A nanobody against a bacterial HPr domain-containing protein

The starting design is a 125-residue nanobody (VHH) that sits with all three CDRs against the β-strands of its target, a bacterial HPr domain-containing protein. Every structure and every effect on binding described here is computed rather than measured.

Target sequence: MVSKKVKIINPSGLHLRTATVLSNSVLKYDAKLQFAYEKNNFKGVVNLKSILNIVAAGVIQGQEIVITSEGPEEREALAAAVAAIENGLGEMDKNKNL

Starting design: EVQLVESGGGLVQPGGSLTLSCAASGFTSPPFFMAWYRQAPGKKRELVAGILEFGIAHYMDSVKGRFTISRDNAKNSVYLQMNSLRAEDTAVYYCATDRRDDGIVDEGNPKPDLWGQGTLVTVSS

Predicted structure:
Amino acid sequence: MVSKKVKIINPSGLHLRTATVLSNSVLKYDAKLQFAYEKNNFKGVVNLKSILNIVAAGVIQGQEIVITSEGPEEREALAAAVAAIENGLGEMDKNKNL
Amino acid sequence: EVQLVESGGGLVQPGGSLTLSCAASGFTSPPFFMAWYRQAPGKKRELVAGILEFGIAHYMDSVKGRFTISRDNAKNSVYLQMNSLRAEDTAVYYCATDRRDDGIVDEGNPKPDLWGQGTLVTVSS
Repeated sequence: MVSKKVKIINPSGLHLRTATVLSNSVLKYDAKLQFAYEKNNFKGVVNLKSILNIVAAGVIQGQEIVITSEGPEEREALAAAVAAIENGLGEMDKNKNL
Repeated sequence: EVQLVESGGGLVQPGGSLTLSCAASGFTSPPFFMAWYRQAPGKKRELVAGILEFGIAHYMDSVKGRFTISRDNAKNSVYLQMNSLRAEDTAVYYCATDRRDDGIVDEGNPKPDLWGQGTLVTVSS
């Protein structure tokens, strides 16, 4: 099992569209992926392959989460999830810097 | 300075229970990964259980269902509740942290950078 802490950088956080991008980035891998979060003194764990559970966590921009990956492709799946998050989950407009 | 201090070791009968504690001091923020290791006489030090920030735990197979690792970040402490103890659990138990900046922890093969002094657990009739 491998784990990494990541920050959510996209403006909308993890909502339906961005949660779909995140979930799709890891669906093909033979690994169990979860993230842990803490919000308002509540702790939760979410399956990355479940779009609805990702949305229900209510993760916002700037929040840190811990991604865990376990299985034959655990390192590749973790890297894919981290890369998707660090690229902004399809929400970071190239022209937004203007 | 940062340090880890274990306590709670002792002599216990087979089938008994023991709680180990590790107090962490000198840390400005809670470590991402904290763990218990053990070293039996004549054996290499081995990972027993680890815990990430937010309470995600990992166990070696031989202790699953018998041992529970927990942490209290407000007290900068990590605990190991040991139940159904066996003679094979006899070892010096060490608290450890992994503070590496690469941000990836391999729970099956972590590389701690800080160790406590150890506390002896003896399981004997």

Numbering is sequential along each chain and follows no antibody scheme. CDR3 runs beside the target's first strand, with backbone hydrogen bonds from binder V105 to target S3 and from binder E107 to target M1. E107 also rests against that methionine and hydrogen-bonds to target S3. Binder I104 lies against target K4, while binder D106 touches target V2, forms a salt bridge with target R75 and sits near the like charge of target E74.

In CDR1, F32 covers target K4, K5 and V66. In CDR2, E53 forms a salt bridge with target K5, F54 lies across target A36, Y37, E38 and V66, and I56 meets target A36, V66 and T68. Each design below is made from, and compared with, the working design, meaning the best so far. All swaps are in the binder.

1. F32→N with D106→L is predicted to be deleterious. The calculation cannot place this design reliably, so its new contacts are unknown. Asparagine removes the ring that covers target K4, K5 and V66, and leucine removes the charge that pairs with target R75. Either loss could be responsible.

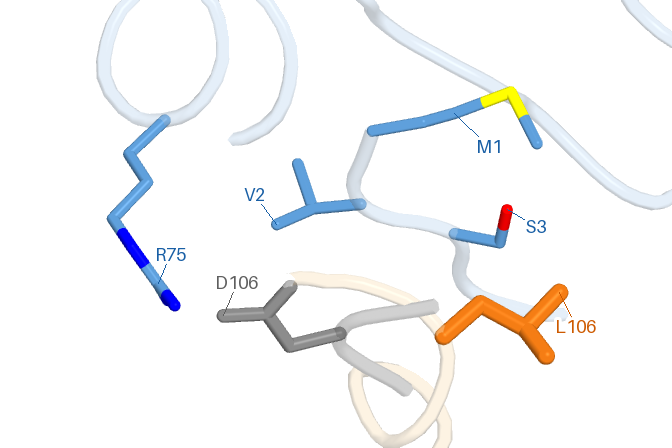
D106→L, overlaid on the earlier design's pose, with the old side chain in gray, the new one in orange and target M1, V2, S3 and R75 in blue. Here and below, any dashes link polar atoms that lie close in one sampled model; a bond that most other predictions lack is treated as absent in the text.

2. With V105→F in CDR3, predicted binding is weaker. Valine bonds to target S3 through its backbone, which phenylalanine could in principle also do. No dependable pose emerges, so the contacts offer no explanation.

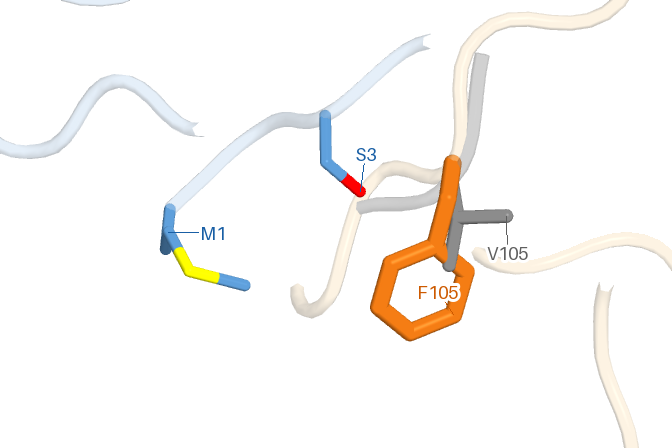
V105→F beside target M1 and S3.

3. The pair I56→D and G103→S is disfavored by the calculation, and its placement is uncertain. In the working design, I56 sits against target A36, V66 and T68, while G103 in CDR3 only grazes target S3, K4 and K5. A carboxylate on the largely nonpolar patch under I56 is a plausible cost, but its effect cannot be separated from the serine's.

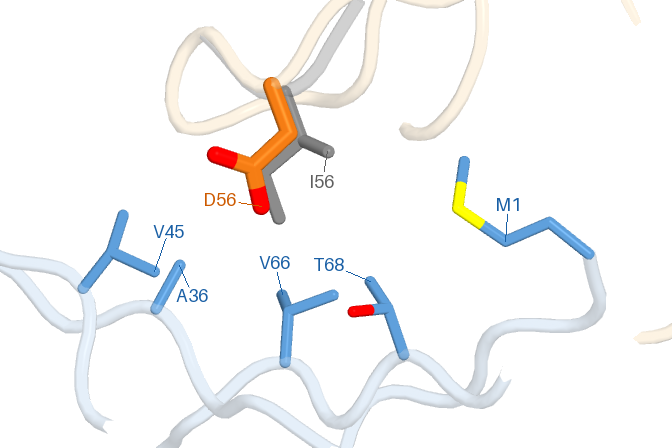
I56→D, overlaid on the earlier design's pose, with target M1, A36, V45, V66 and T68.

4. When F32→I is combined with E107→P, predicted affinity falls. There is no trustworthy pose to inspect. Isoleucine lacks the flat ring that lies on target K4, K5 and V66, and proline, having no amide hydrogen, may upset the backbone pairing with target M1. Either or both could matter.

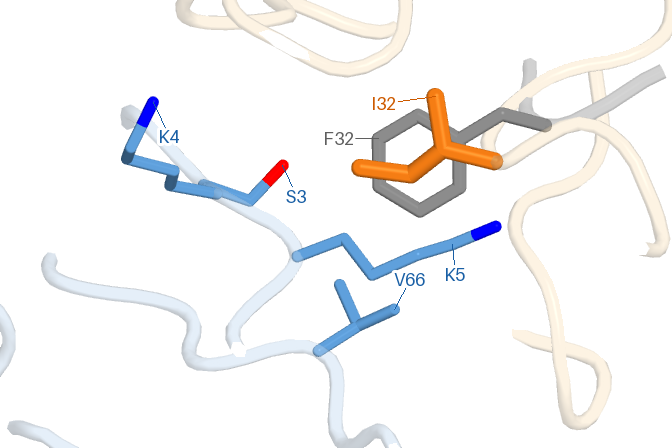
F32→I with target S3, K4, K5 and V66.

5. E107→V is predicted to be beneficial, and this becomes the working design. Valine keeps the backbone hydrogen bond and the packing with target M1 but gives up the hydrogen bond to target S3. Binder D106 also no longer sits close to target E74. Valine's preference for an extended backbone may suit the pairing, and reduced charge repulsion may contribute.

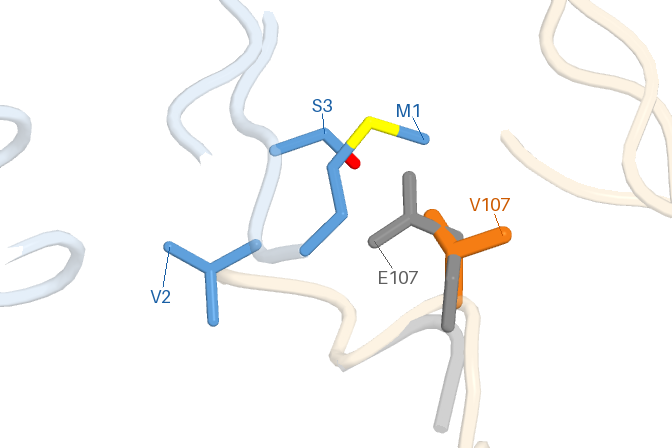
E107→V beside target M1, V2 and S3.

6. V107→F weakens predicted binding, so valine stays. Phenylalanine makes the same kinds of contact with target M1, but the interface shifts elsewhere. Binder I56 gains contact with target V66 and binder H58 with target M1, while binder F32 leaves target S3 and binder D102 loses a backbone hydrogen bond to target K4. The larger side chain may fit only by displacing the loops.

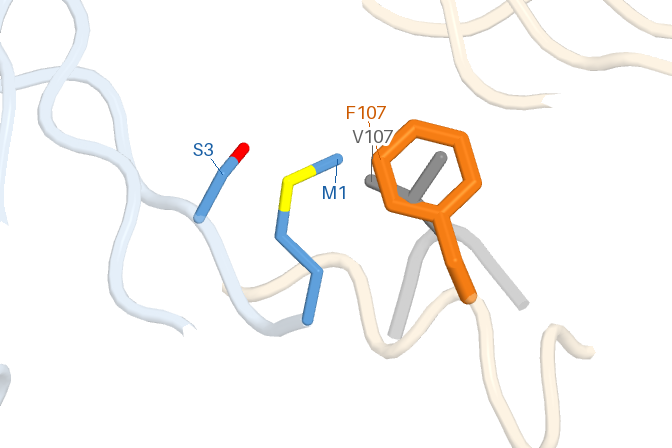
V107→F beside target M1 and S3.

7. F32→W is predicted to be strongly deleterious. In the working design, the phenylalanine nestles among target S3, K4, K5 and V66, whereas with tryptophan the nanobody has no convincing placement. Both are aromatic, so the likely problem is that the indole is too large for this space.

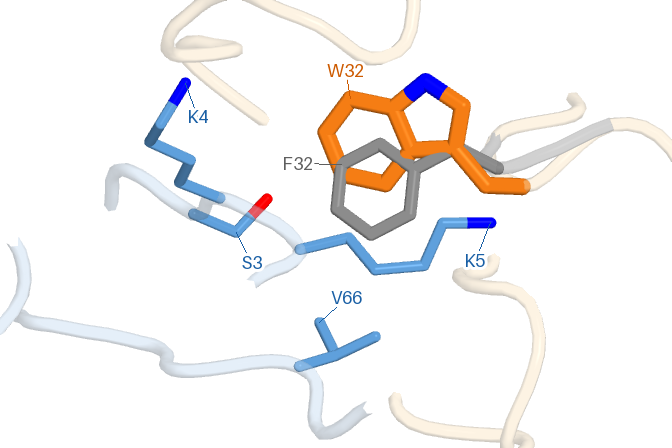
F32→W with target S3, K4, K5 and V66.

8. With E53→L, predicted affinity rises sharply, and the swap joins V107 in the working design. The glutamate's salt bridge to target K5 disappears, and leucine only brushes target K5 and V66, so direct contacts do not explain the gain. One possibility is that partly burying a charge beside the nonpolar patch costs more in lost hydration than the salt bridge returns.

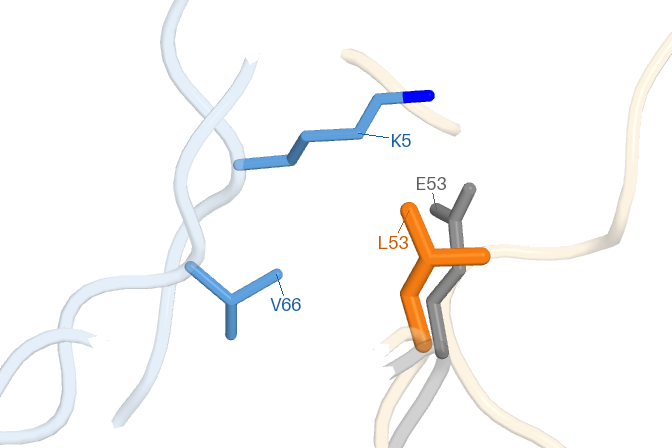
E53→L near target K5 and V66.

9. The calculation disfavors F32→L. Where phenylalanine reaches target S3, K4, K5 and V66, leucine holds only V66, and binder D102 loses its backbone hydrogen bond to target K4. Leucine is hydrophobic too, but apparently cannot span the two strands as the ring does.

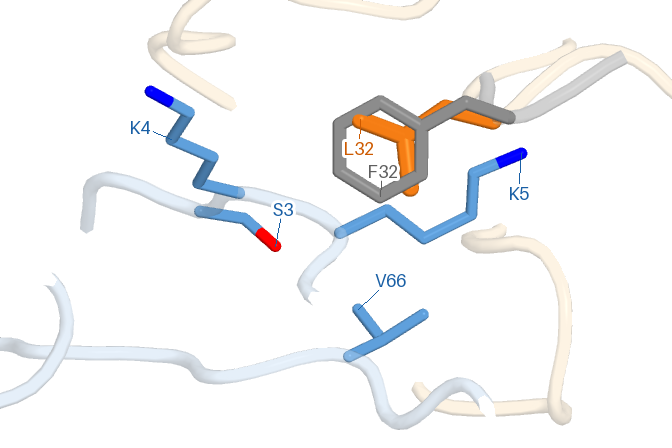
F32→L with target S3, K4, K5 and V66.

10. F32→I, this time alone, gives weaker predicted binding. Isoleucine retains target K4, K5 and V66 but loses S3, and binder I104 comes away from target K4. Together with the leucine and tryptophan designs, this suggests that the site selects for phenylalanine's size and flat shape.

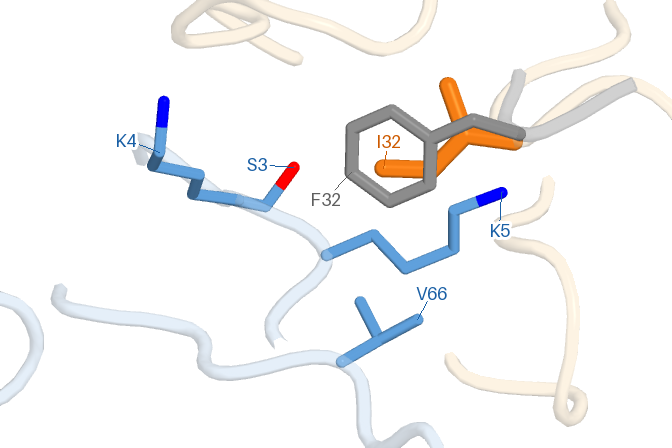
F32→I among target S3, K4, K5 and V66.

11. I104→V together with V105→F is favored by the calculation, and both enter the working design. V104 keeps target V2 and L78 while letting go of target K4. F105 preserves the backbone bond to target S3 and adds packing against that residue. Framework N73 gains a hydrogen bond to target E38, while binder F32 loses target S3 and K4, and binder D102 loses its bond to target K4. Neither swap can be credited alone. V105→F is disfavored in design 2, so its effect may depend on the smaller neighbor or on the swaps adopted since.

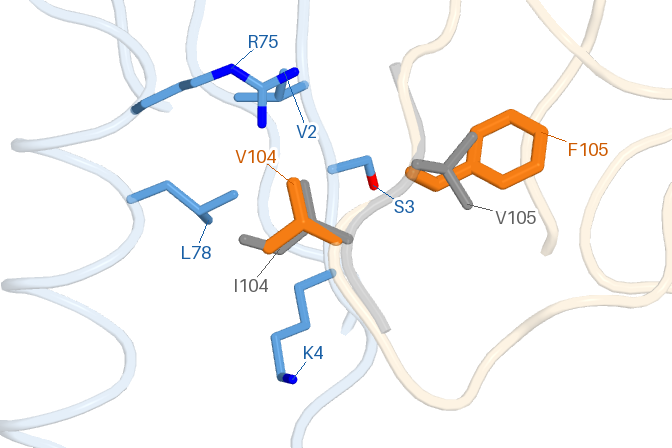
I104→V and V105→F with target V2, S3, K4, R75 and L78.

12. For D102→E with V107→G, predicted binding is much weaker, and the pose is unresolved. D102 has no steady target contact in the working design, whereas V107 both bonds to and leans on target M1. Glycine removes that side chain and loosens the backbone, which makes it the likelier cause, though the pair does not isolate it.

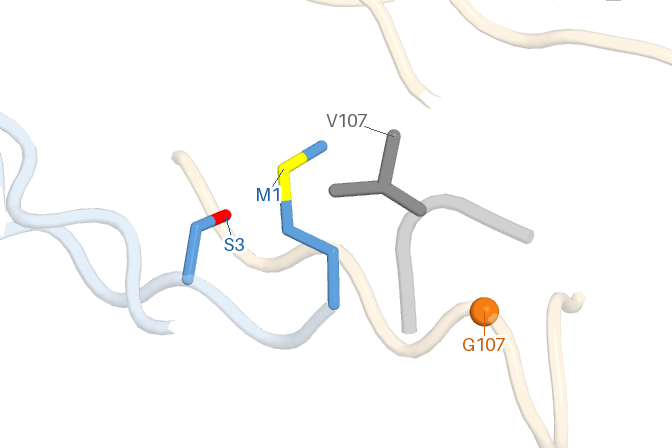
V107→G beside target M1 and S3.

13. V104→T is predicted to be deleterious. Threonine still touches target V2 but loses L78 on the target's helix. It has nearly the shape of valine, with a hydroxyl in place of one methyl, so the result suggests that this spot between strand and helix prefers a fully nonpolar group.

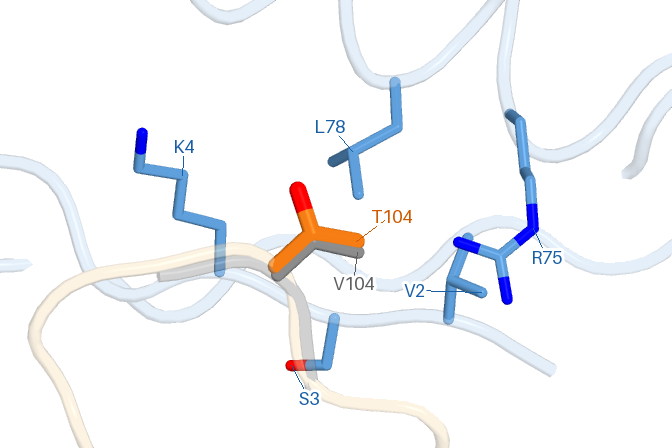
V104→T with target V2, S3, K4, R75 and L78.

14. After V107→L, predicted affinity falls. Leucine keeps both the backbone bond and the packing with target M1. Binder D106 gains contact with target V2, but binder L52 loses target S3. As with phenylalanine here, a side chain larger than valine seems to disturb neighboring contacts.

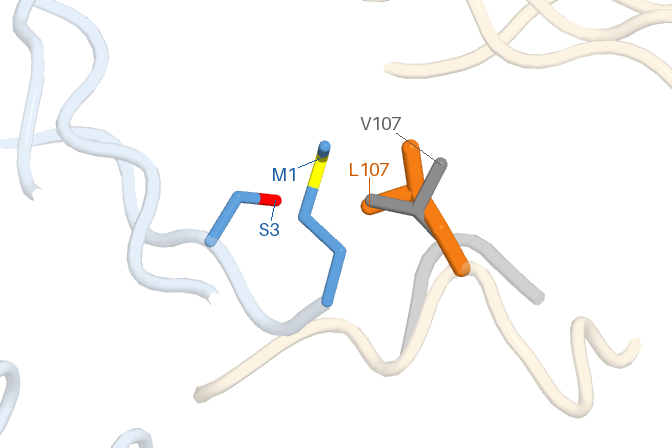
V107→L beside target M1 and S3.

15. L52→I in CDR2 is strongly disfavored by the calculation. Leucine sits against target S3 and V66, whereas isoleucine only skims target S3, V66 and T68. The two are isomers, which points to shape: branching next to the backbone probably leaves the side chain unable to fill the same space.

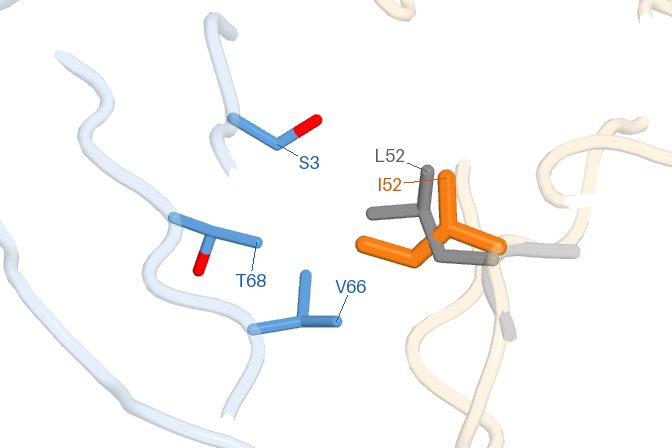
L52→I with target S3, V66 and T68.

16. G103→A lowers predicted affinity. Both residues make only glancing contact with target S3 and K4, so the contacts do not account for the difference. Glycine may allow a CDR3 backbone conformation that is less comfortable for alanine.

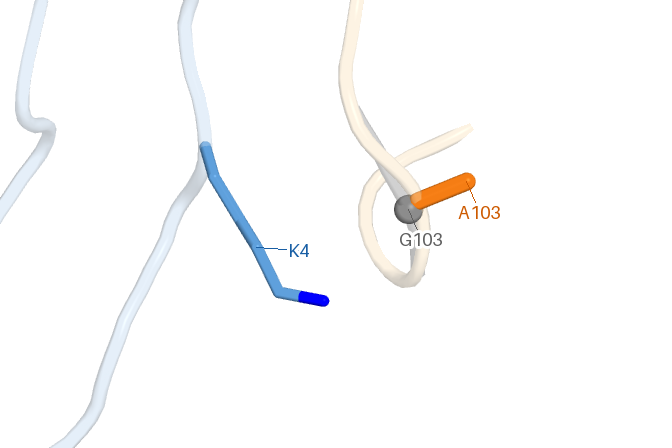
G103→A near target K4.

17. Combining L52→N with V104→H is predicted to be highly deleterious, and no reliable pose results. Both swaps put polar groups where nonpolar ones sit, L52 against target S3 and V66, and V104 against target V2 and L78. Each position is sensitive to a single swap in an earlier design, but their shares here are unknown.

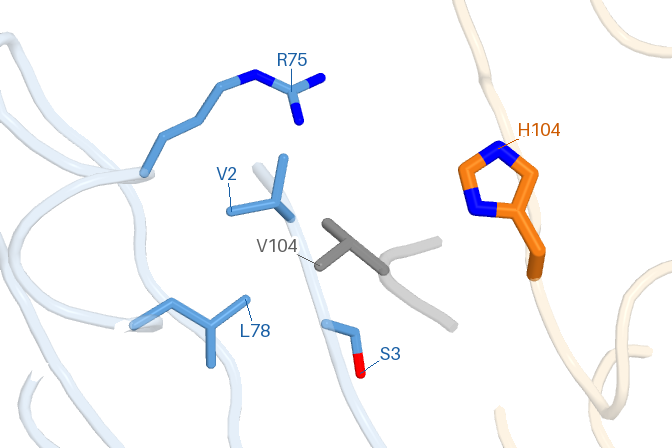
V104→H, overlaid on the earlier design's pose, with target V2, S3, R75 and L78.

18. With F54→Y and I56→H, predicted binding is far weaker. Tyrosine keeps the phenylalanine's contacts with target A36, Y37, E38, I65 and V66. Histidine keeps target T68 but exchanges target A36 and V45 for M1, and binder L52 loses target S3 and V66. These changes hint that histidine disrupts the CDR2 packing, although a cost from the tyrosine hydroxyl cannot be excluded.

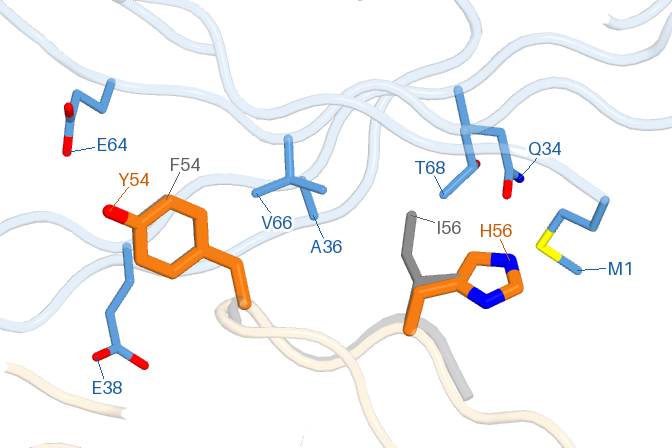
F54→Y and I56→H with target M1, Q34, A36, E38, E64, V66 and T68.

The best of the series is design 11, which carries E53→L, I104→V, V105→F and E107→V. Its predicted binding is much stronger than that of the starting design, and its interface is modelled with confidence.

Final design: EVQLVESGGGLVQPGGSLTLSCAASGFTSPPFFMAWYRQAPGKKRELVAGILLFGIAHYMDSVKGRFTISRDNAKNSVYLQMNSLRAEDTAVYYCATDRRDDGVFDVGNPKPDLWGQGTLVTVSS

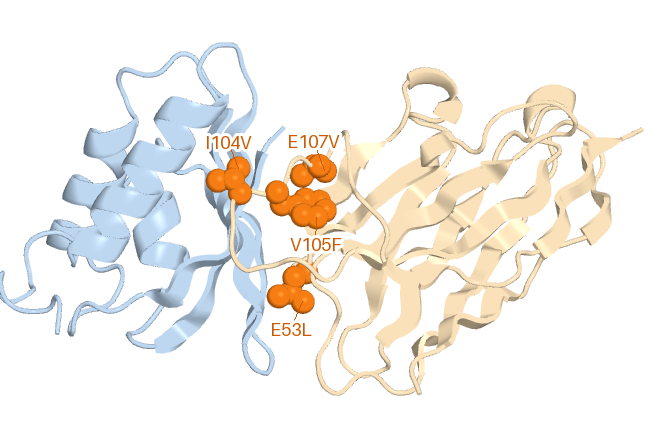
The whole final complex, with the target in pale blue, the binder in pale orange and the side chains that differ from the start as orange spheres.

Against this target, the predictions favor a closely fitted nonpolar surface over the strands around target V66. Binder F32, L52, F54 and I56 supply it. Phenylalanine is preferred at 32 over both smaller and larger hydrophobic residues, and leucine at 52 over even its isomer. F54 and I56 are worth keeping, though the evidence comes only from their contacts and from paired swaps. At binder position 53, leucine is much preferred to glutamate despite the lost salt bridge. The final model also pairs binder D101 with target K5 and binder N73 with target E38, but no swap tests either.

The predictions also favor a CDR3 that pairs its backbone with target M1 and S3, using valine at binder position 107, a small nonpolar residue at 104 alongside phenylalanine at 105, and glycine at 103. They argue against extra bulk at 32 or 107 and a polar group at 104. Less directly, through paired swaps, they argue against polar residues at 32, 52 or 56 and against proline or glycine at 107.